Side-chain preferences of a nanobody against a DUF2294 family protein

A lone tryptophan, set in a strand, marks the site considered here on a DUF2294 family protein from Thermoleophilia. The site also takes in hydrophobic helical surfaces and charged loops.

Target sequence: MTRELERIQGGELLAAISNAMVRLRKEHAGKGPTEAKTYWAGDDMLIVLMGGGYTAAEETLYQEGRGDTVRHSRQAFQDVLEGRMREIIGDMTRREVVAFMSASHQSPDLALEVFVLAPTESDSPTTARDQTSPEG

Starting nanobody sequence: QVQLVESGGGLVQAGGSLRLSCAASGSISSTYGEGWYRQAPGKQRELVAAIFGGGYTNYADSVKGRFTISRDNAKNTVYLQMNSLKPGDTAVYYCNLNRFSRGRTEAYWGQGTQVTVSS

Structure prediction before any mutation:
């Protein structure tokens, strides 16, 4: 297996999660983030960082010194969407989501979502653990 | 150890259809995703379609609307239905399976099946 194919292979789930989260935000808020990236943190945590999602109304509130209102509104929105986001992650990874945490940052516009997953069981000592590539 | 057996390739005229199958066996309990890749002579291997838990899918732009990936969980088999085939779809198609082991990912590949689309 070439390094390029391995990188593409390892990133397909993460890219699919980013796309699903962007779509969810767009469907519920009318505007989705312009940037999204998903990372593994260790073996059991997924981190989704999204940016560029301020609506015109939110931008106006920030320009007028009301960023606290936007932050509180965004936290409430995250709380409303928690169940849907946990379901997506659980379905896509086929792993239990045991915790969800979220935060937002202003200037720059960033939203953070963290999913803690139940650990996977290790294979038994008699089960082969193997990464193989197709023959070229 | 995971074993993947592909079938369903062959020669077909442009506009025709084929269905590829990939049966998985072995240590597959923590599978999170399967997919199909293809490689034409002189080209890099490219993703064709992937399927994840919950039926979430991803397709290469060049096959959207023509190809459909699906999974039969009871048979541990992934399918690629290929419709409206074009000569440019000619390639060796590889089945791929990805699973977690202790939270890390492991990737497995079939040996490939030839698809040839005649004009």
């Amino acid at each position: 297996m070439t390094r390029e194919l391995e990188r593409i292979q390892g990133g397909e789930l993460l890219a699919a999660i980013s796309n699903a989260m962007v779509r969810l935000r767009k469907e519920h808020a009318g505007k989705g983030p312009t940037e999204a990236k998903t990372y593994w943190a260790g073996d059991d945590m997924l981190i989704v960082l999204m940016g560029g999602g301020y609506t015109a109304a939110e931008e106006t509130l920030y320009q007028e010194g009301r960023g606290d209102t936007v932050r509180h509104s965004r936290q409430a929105f995250q709380d409303v969407l928690e169940g849907r986001m946990r379901e997506i992650i659980g379905d896509m990874t086929r792993r239990e989501v045991v915790a969800f945490m979220s935060a937002s940052h202003q200037s720059p516009d960033l939203a953070l979502e963290v999913f803690v997953l139940a650990p996977t069981e290790s294979d038994s000592p008699t089960t082969a653990r193997d990464q193989t590539s197709p023959e070229g | 150890q995971v074993q993947l057996v592909e079938s369903g390739g062959g020669l077909v005229q442009a506009g025709g259809s084929l269905r590829l199958s990939c049966a998985a066996s072995g240590s597959i309990s923590s599978t999170y995703g399967e997919g199909w890749y293809r490689q034409a002579p002189g080209k890099q291997r490219e993703l064709v379609a992937a399927i994840f838990g919950g039926g979430y899918t991803n397709y290469a732009d060049s096959v959207k609307g023509r190809f459909t990936i699906s999974r039969d969980n009871a048979k541990n088999t992934v399918y690629l239905q290929m419709n409206s085939l074009k000569p440019g779809d000619t390639a060796v198609y590889y089945c791929n399976l990805n699973r977690f082991s202790r939270g890390r990912t492991e990737a497995y590949w079939g040996q490939g099946t030839q698809v040839t689309v005649s004009s």

All structures and effects on binding described here come from computation rather than experiment. Residues are numbered sequentially along each chain, not by an antibody scheme. Mutations are always in the nanobody, and each variant is made from and compared with the reference, the best design so far. Initially this is the starting nanobody, whose CDR2 lies against the target's helices while F100 in CDR3 meets the target's tryptophan, W40.

Variant 1. R102W and Y108N alter CDR3, where R102 grazes target T120, E121 and S122 and Y108 has no consistent partner. The variant greatly underperforms in silico. No reliable binding arrangement emerges, a loss that the sparse original contacts do not explain.

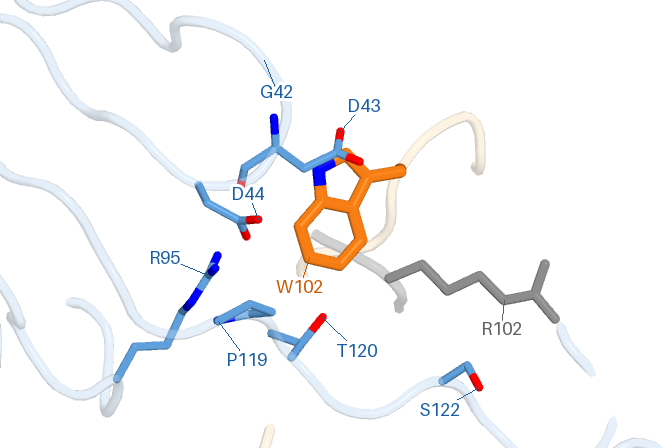
R102W is overlaid on the reference pose near target D43, T120 and S122, with the old side chain gray, the new one orange and target residues blue. Each close-up shows one of several predicted models, with close polar atoms joined by dashes; the description keeps to bonds found in a majority of the models.

Variant 2. F52I replaces a CDR2 ring resting on target E12, L13 and A16, while R99Q replaces a CDR3 arginine salt-bridged to target D123. The predicted effect is strongly negative. The nanobody cannot be placed with confidence, perhaps for want of the ring, the charge or both.

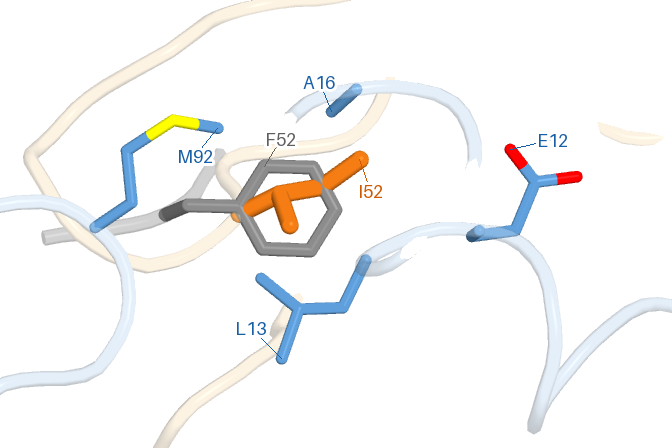
F52I is overlaid on the reference pose beside target E12, L13, A16 and M92.

Variant 3. Y56V changes a CDR2 tyrosine lying against target I88 and M92, and T105L a CDR3 residue without lasting contact. This variant is expected to be a much weaker binder. Its placement is uncertain; valine may be too short to cover the hydrophobic patch.

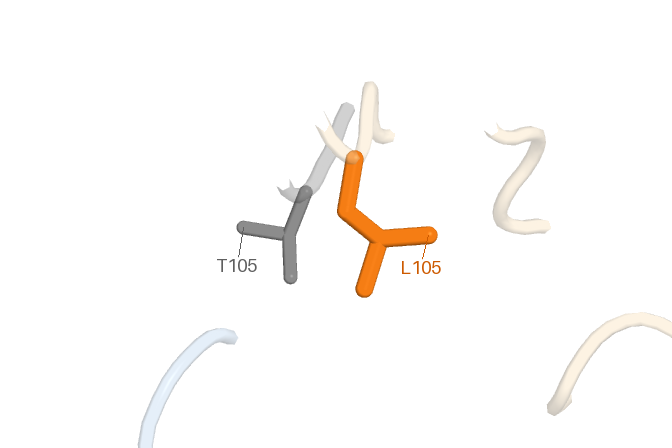
T105L is overlaid on the reference pose, with no target residue close enough to draw.

Variant 4. R104H alone replaces a CDR3 arginine that makes no persistent target contact. The variant outperforms the starting design in silico and becomes the reference. In a shifted pose, H104 rests against target R7, and framework Y37 gains a hydrogen bond to target E12, while Y37 and N96 of the nanobody stop packing against target Q9. A mostly neutral ring plausibly suits the neighbourhood of R7 better than another positive charge.

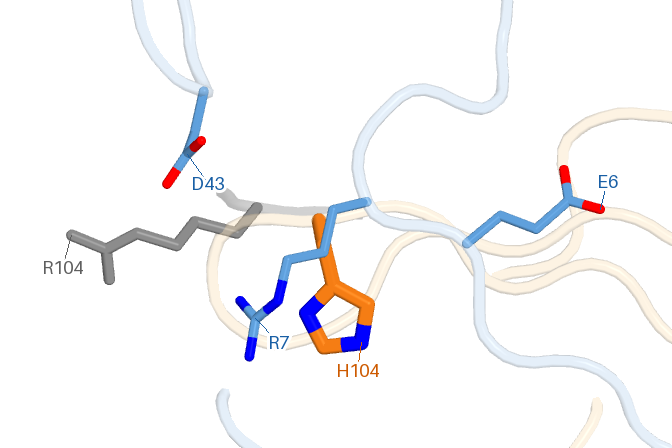
R104H is shown with target E6, R7 and D43.

Variant 5. N98K and T105Q change two lightly engaged CDR3 residues: N98 now only brushes target Q9, and T105 skims target E6 through G10. The predicted effect is large and positive, and both mutations are carried forward. K98 forms a salt bridge with target E12, both new residues pack against target I8, and Q105 makes a backbone-to-backbone hydrogen bond with it. Nanobody F100 also reaches target L13, and the G103 backbone bonds to target D43. Charge pairing and strand pairing probably help, though their contributions cannot be separated.

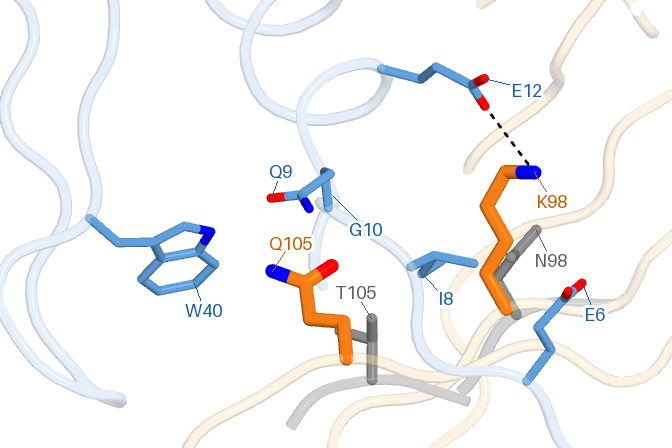
N98K and T105Q are shown with target I8, Q9, E12 and W40.

Variant 6. N58Y replaces a CDR2 asparagine at the fringe of target E12, A15 and N19, and S101V a CDR3 serine grazing target D43. The variant is expected to be a stronger binder, and both mutations enter the reference. Y58 lies across target E12, A15 and A16, whereas V101 only brushes T120. A ring covering small helical alanines is the likelier explanation, but neither mutation is tested alone.

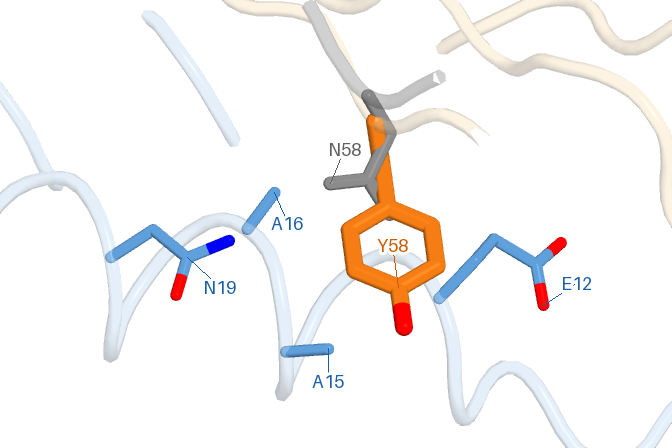
N58Y is shown with target E12, A15, A16 and N19.

Variant 7. F52L changes the ring contacting target E12, L13, A16 and M92, and Q105V the glutamine paired with target I8. In silico, the variant underperforms by a wide margin. No dependable pose is found, suggesting that leucine cannot replace the flat ring, that valine disturbs the pairing, or both.

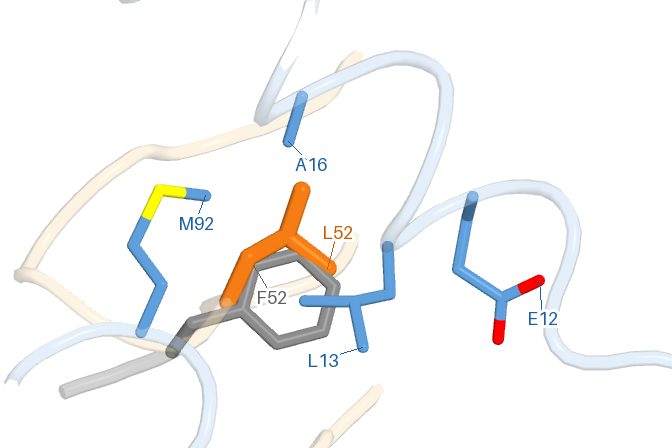
F52L is overlaid on the reference pose among target E12, L13, A16 and M92.

Variant 8. G53N adds a side chain where CDR2 skirts target D91, M92 and R94, and Y56V shortens the residue covering target A20, I88 and M92. Much weaker binding is expected. The complex is again poorly defined, and the recurrence of Y56V implicates the missing ring without isolating it.

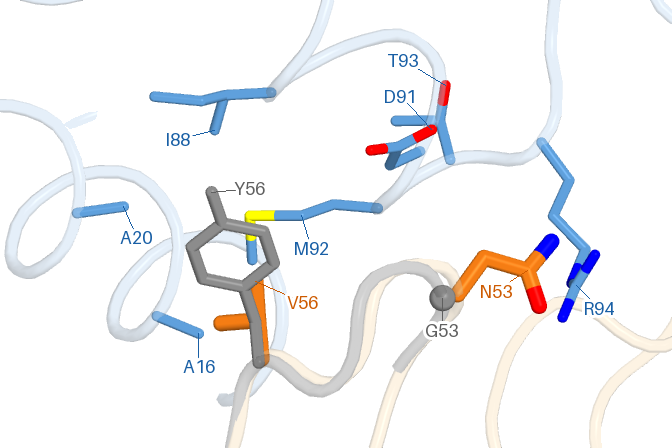
G53N and Y56V are overlaid on the reference pose near target I88, D91 and M92.

Variant 9. H104R restores arginine in place of the histidine against target R7, while A107S changes a CDR3 alanine that touches target I8 and pairs with the E6 backbone. The predicted effect is sharply negative. The pose shifts, R104 sits near the like-charged target R3, and S107 hydrogen-bonds to target Q9. Framework R45 loses its salt bridge to target E6. Repulsion would agree with variant 4, although serine may contribute.

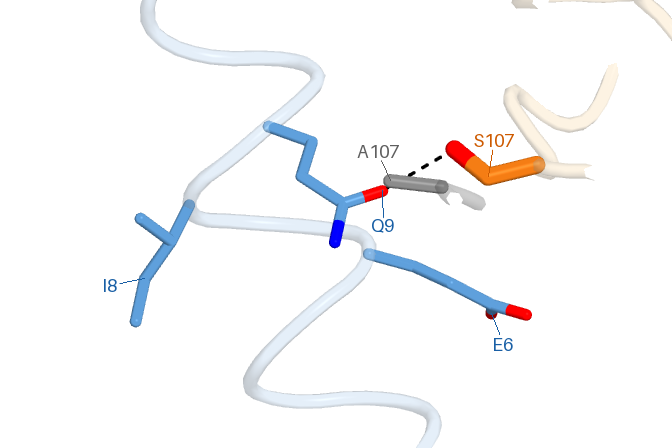
A107S is shown with target E6, I8 and Q9.

Variant 10. Y32M replaces the CDR1 ring seated on target L13 and T93, and Q105F the partner of target I8. The variant underperforms severely in silico. It has no trustworthy pose, possibly reflecting lost aromatic packing at position 32 or excess bulk at 105.

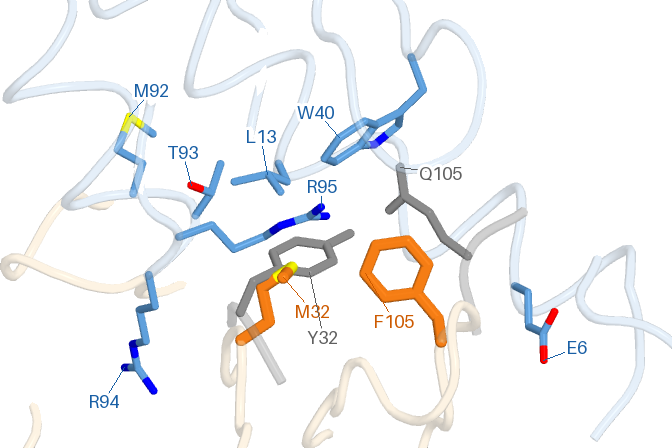
Y32M and Q105F are shown with target E6, L13, W40 and T93.

Variant 11. R99K exchanges the arginine that lies against target D123 and forms a salt bridge with it. Predicted binding is essentially unchanged, and the reference keeps R99. K99 contacts target L5 instead, while nanobody E106 gains target E6 and Y32 loses target T93. The salt bridge appears dispensable, at least when other contacts compensate.

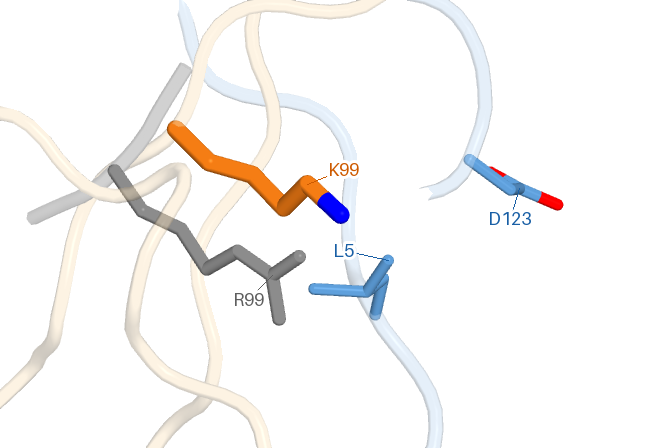
R99K is shown with target L5 and D123.

Variant 12. Y32Q and F100W alter two rings that share target L13 and T93, with F100 also reaching W40, R95 and T120. The result is expected to be a far weaker binder. In a displaced pose, Q32 merely skims target M92 through R94, and W100 packs only against W40. Framework R45 and W109 lose their bonds to target E6. The original rings probably fit this patch more closely.

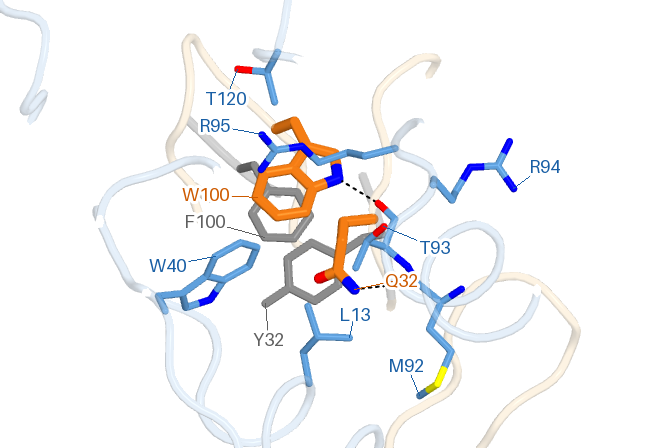
Y32Q and F100W are shown with target L13, W40, T93 and R95.

Variant 13. F52G removes the side chain facing target E12, L13, A16 and M92, and R102K changes a residue in glancing contact with target D43 and T120. The predicted effect is heavily negative. No convincing complex forms; losing the ring seems a likelier cause than the conservative lysine exchange.

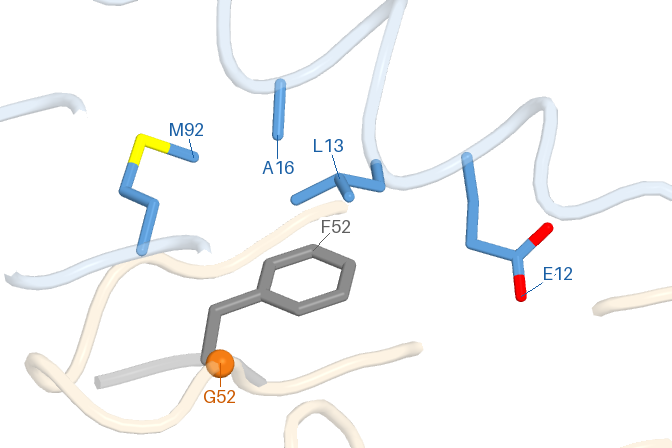
F52G is overlaid on the reference pose beside target E12, L13, A16 and M92.

Variant 14. S29I changes a CDR1 serine with no regular target partner. The variant performs about as well as the reference in silico and is not retained. I29 only grazes target D123, so it probably buries little surface.

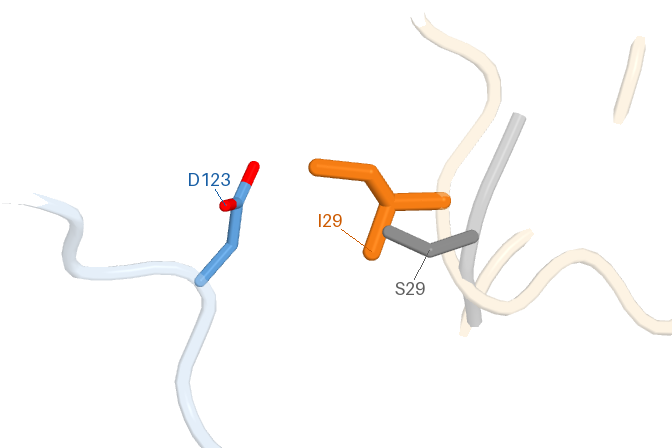
S29I is shown with target D123.

Variant 15. T31K alters a CDR1 residue brushing target R94, and A107N the alanine engaging target E6 and I8. The variant markedly underperforms in silico. K31 still only brushes R94, while N107 loses the backbone bond and I8 packing, keeping just a faint E6 contact. Nanobody K98 and F100 lose target I8 and L13, respectively. Asparagine may crowd the strand, and lysine near R94 may add repulsion.

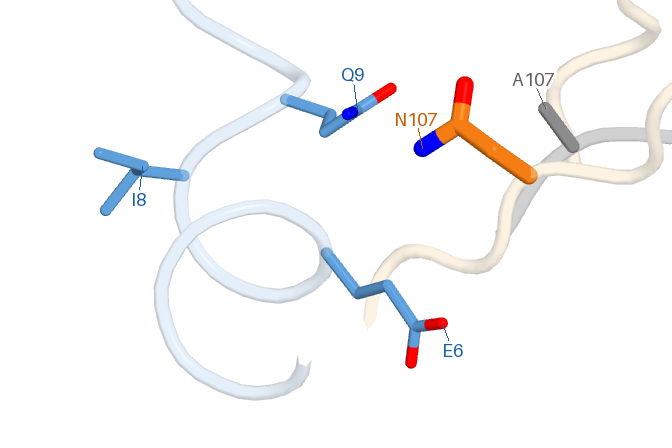
A107N is shown with target E6, I8 and Q9.

Variant 16. R102D reverses a charge at the edge of target D43 and T120, while Q105W enlarges the residue paired with target I8. Binding is predicted to be far weaker. The nanobody finds no well-defined position; repulsion from D43 and crowding by tryptophan are both possible causes.

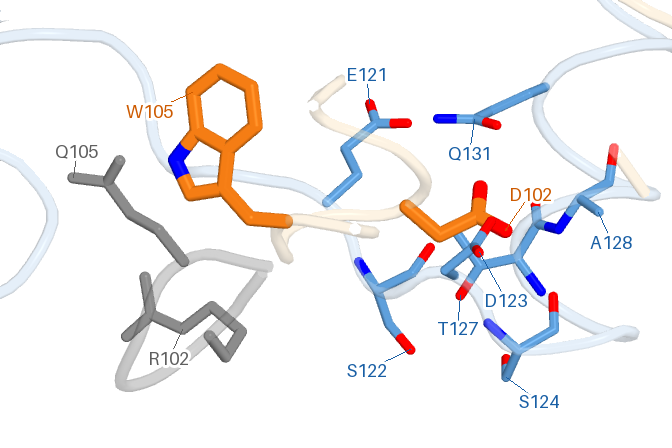
R102D and Q105W are overlaid on the reference pose near target E121, S122 and D123.

Variant 17. Y32W enlarges the ring on target L13 and T93, and F52I replaces the ring on target E12, L13, A16 and M92. A large negative effect is predicted. The binding geometry is unresolved, as with every replacement of F52, which suggests that this ring matters, though Y32W may also be disruptive.

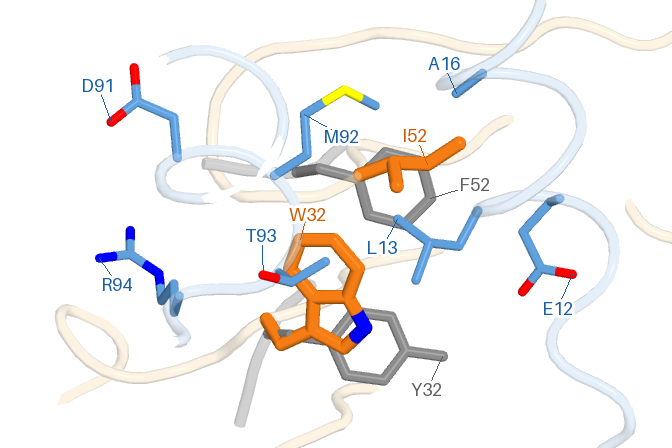
Y32W and F52I are overlaid on the reference pose near target L13, A16, M92 and T93.

The best design overall is variant 6, carrying N58Y, N98K, S101V, R104H and T105Q. It far outperforms the starting nanobody in silico, and its interface is confidently modelled.

Final sequence: QVQLVESGGGLVQAGGSLRLSCAASGSISSTYGEGWYRQAPGKQRELVAAIFGGGYTYYADSVKGRFTISRDNAKNTVYLQMNSLKPGDTAVYYCNLKRFVRGHQEAYWGQGTQVTVSS

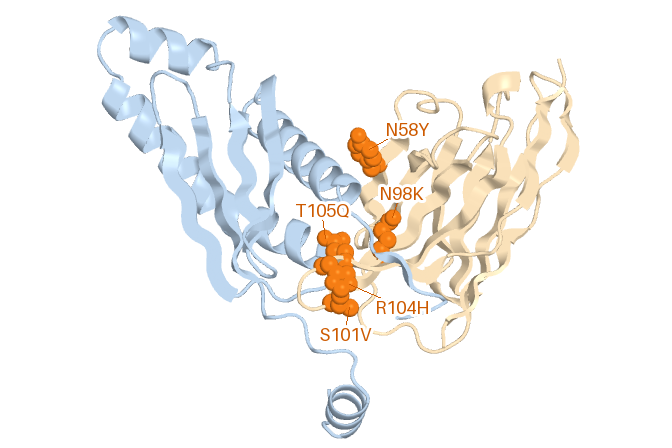
The final complex is shown with the target pale blue, the nanobody pale orange and side chains that differ from the start as orange spheres.

The predictions favor a binder that covers this target's hydrophobic surfaces with aromatic rings: F52, Y56 and Y58 over the helices, Y32 on target L13 and T93, and F100 reaching from those residues to W40. They also favor a CDR3 that follows the target's N-terminal strand, with histidine at 104 against R7, and Q105 and the small A107 making backbone bonds to I8 and E6. Polar partners complete the interface: nanobody K98 and Y37 meet target E12, while R45 and W109 meet target E6.

Nanobody positions 29 and 99 tolerate the one substitution tried at each. The predictions disfavor arginine at 104, non-aromatic residues at 32, 52 and 56, tryptophan at 32 or 100, hydrophobic replacements at 105, and larger polar residues at 107. Only the first of these aversions is isolated by a single mutation; the others are inferred from paired changes.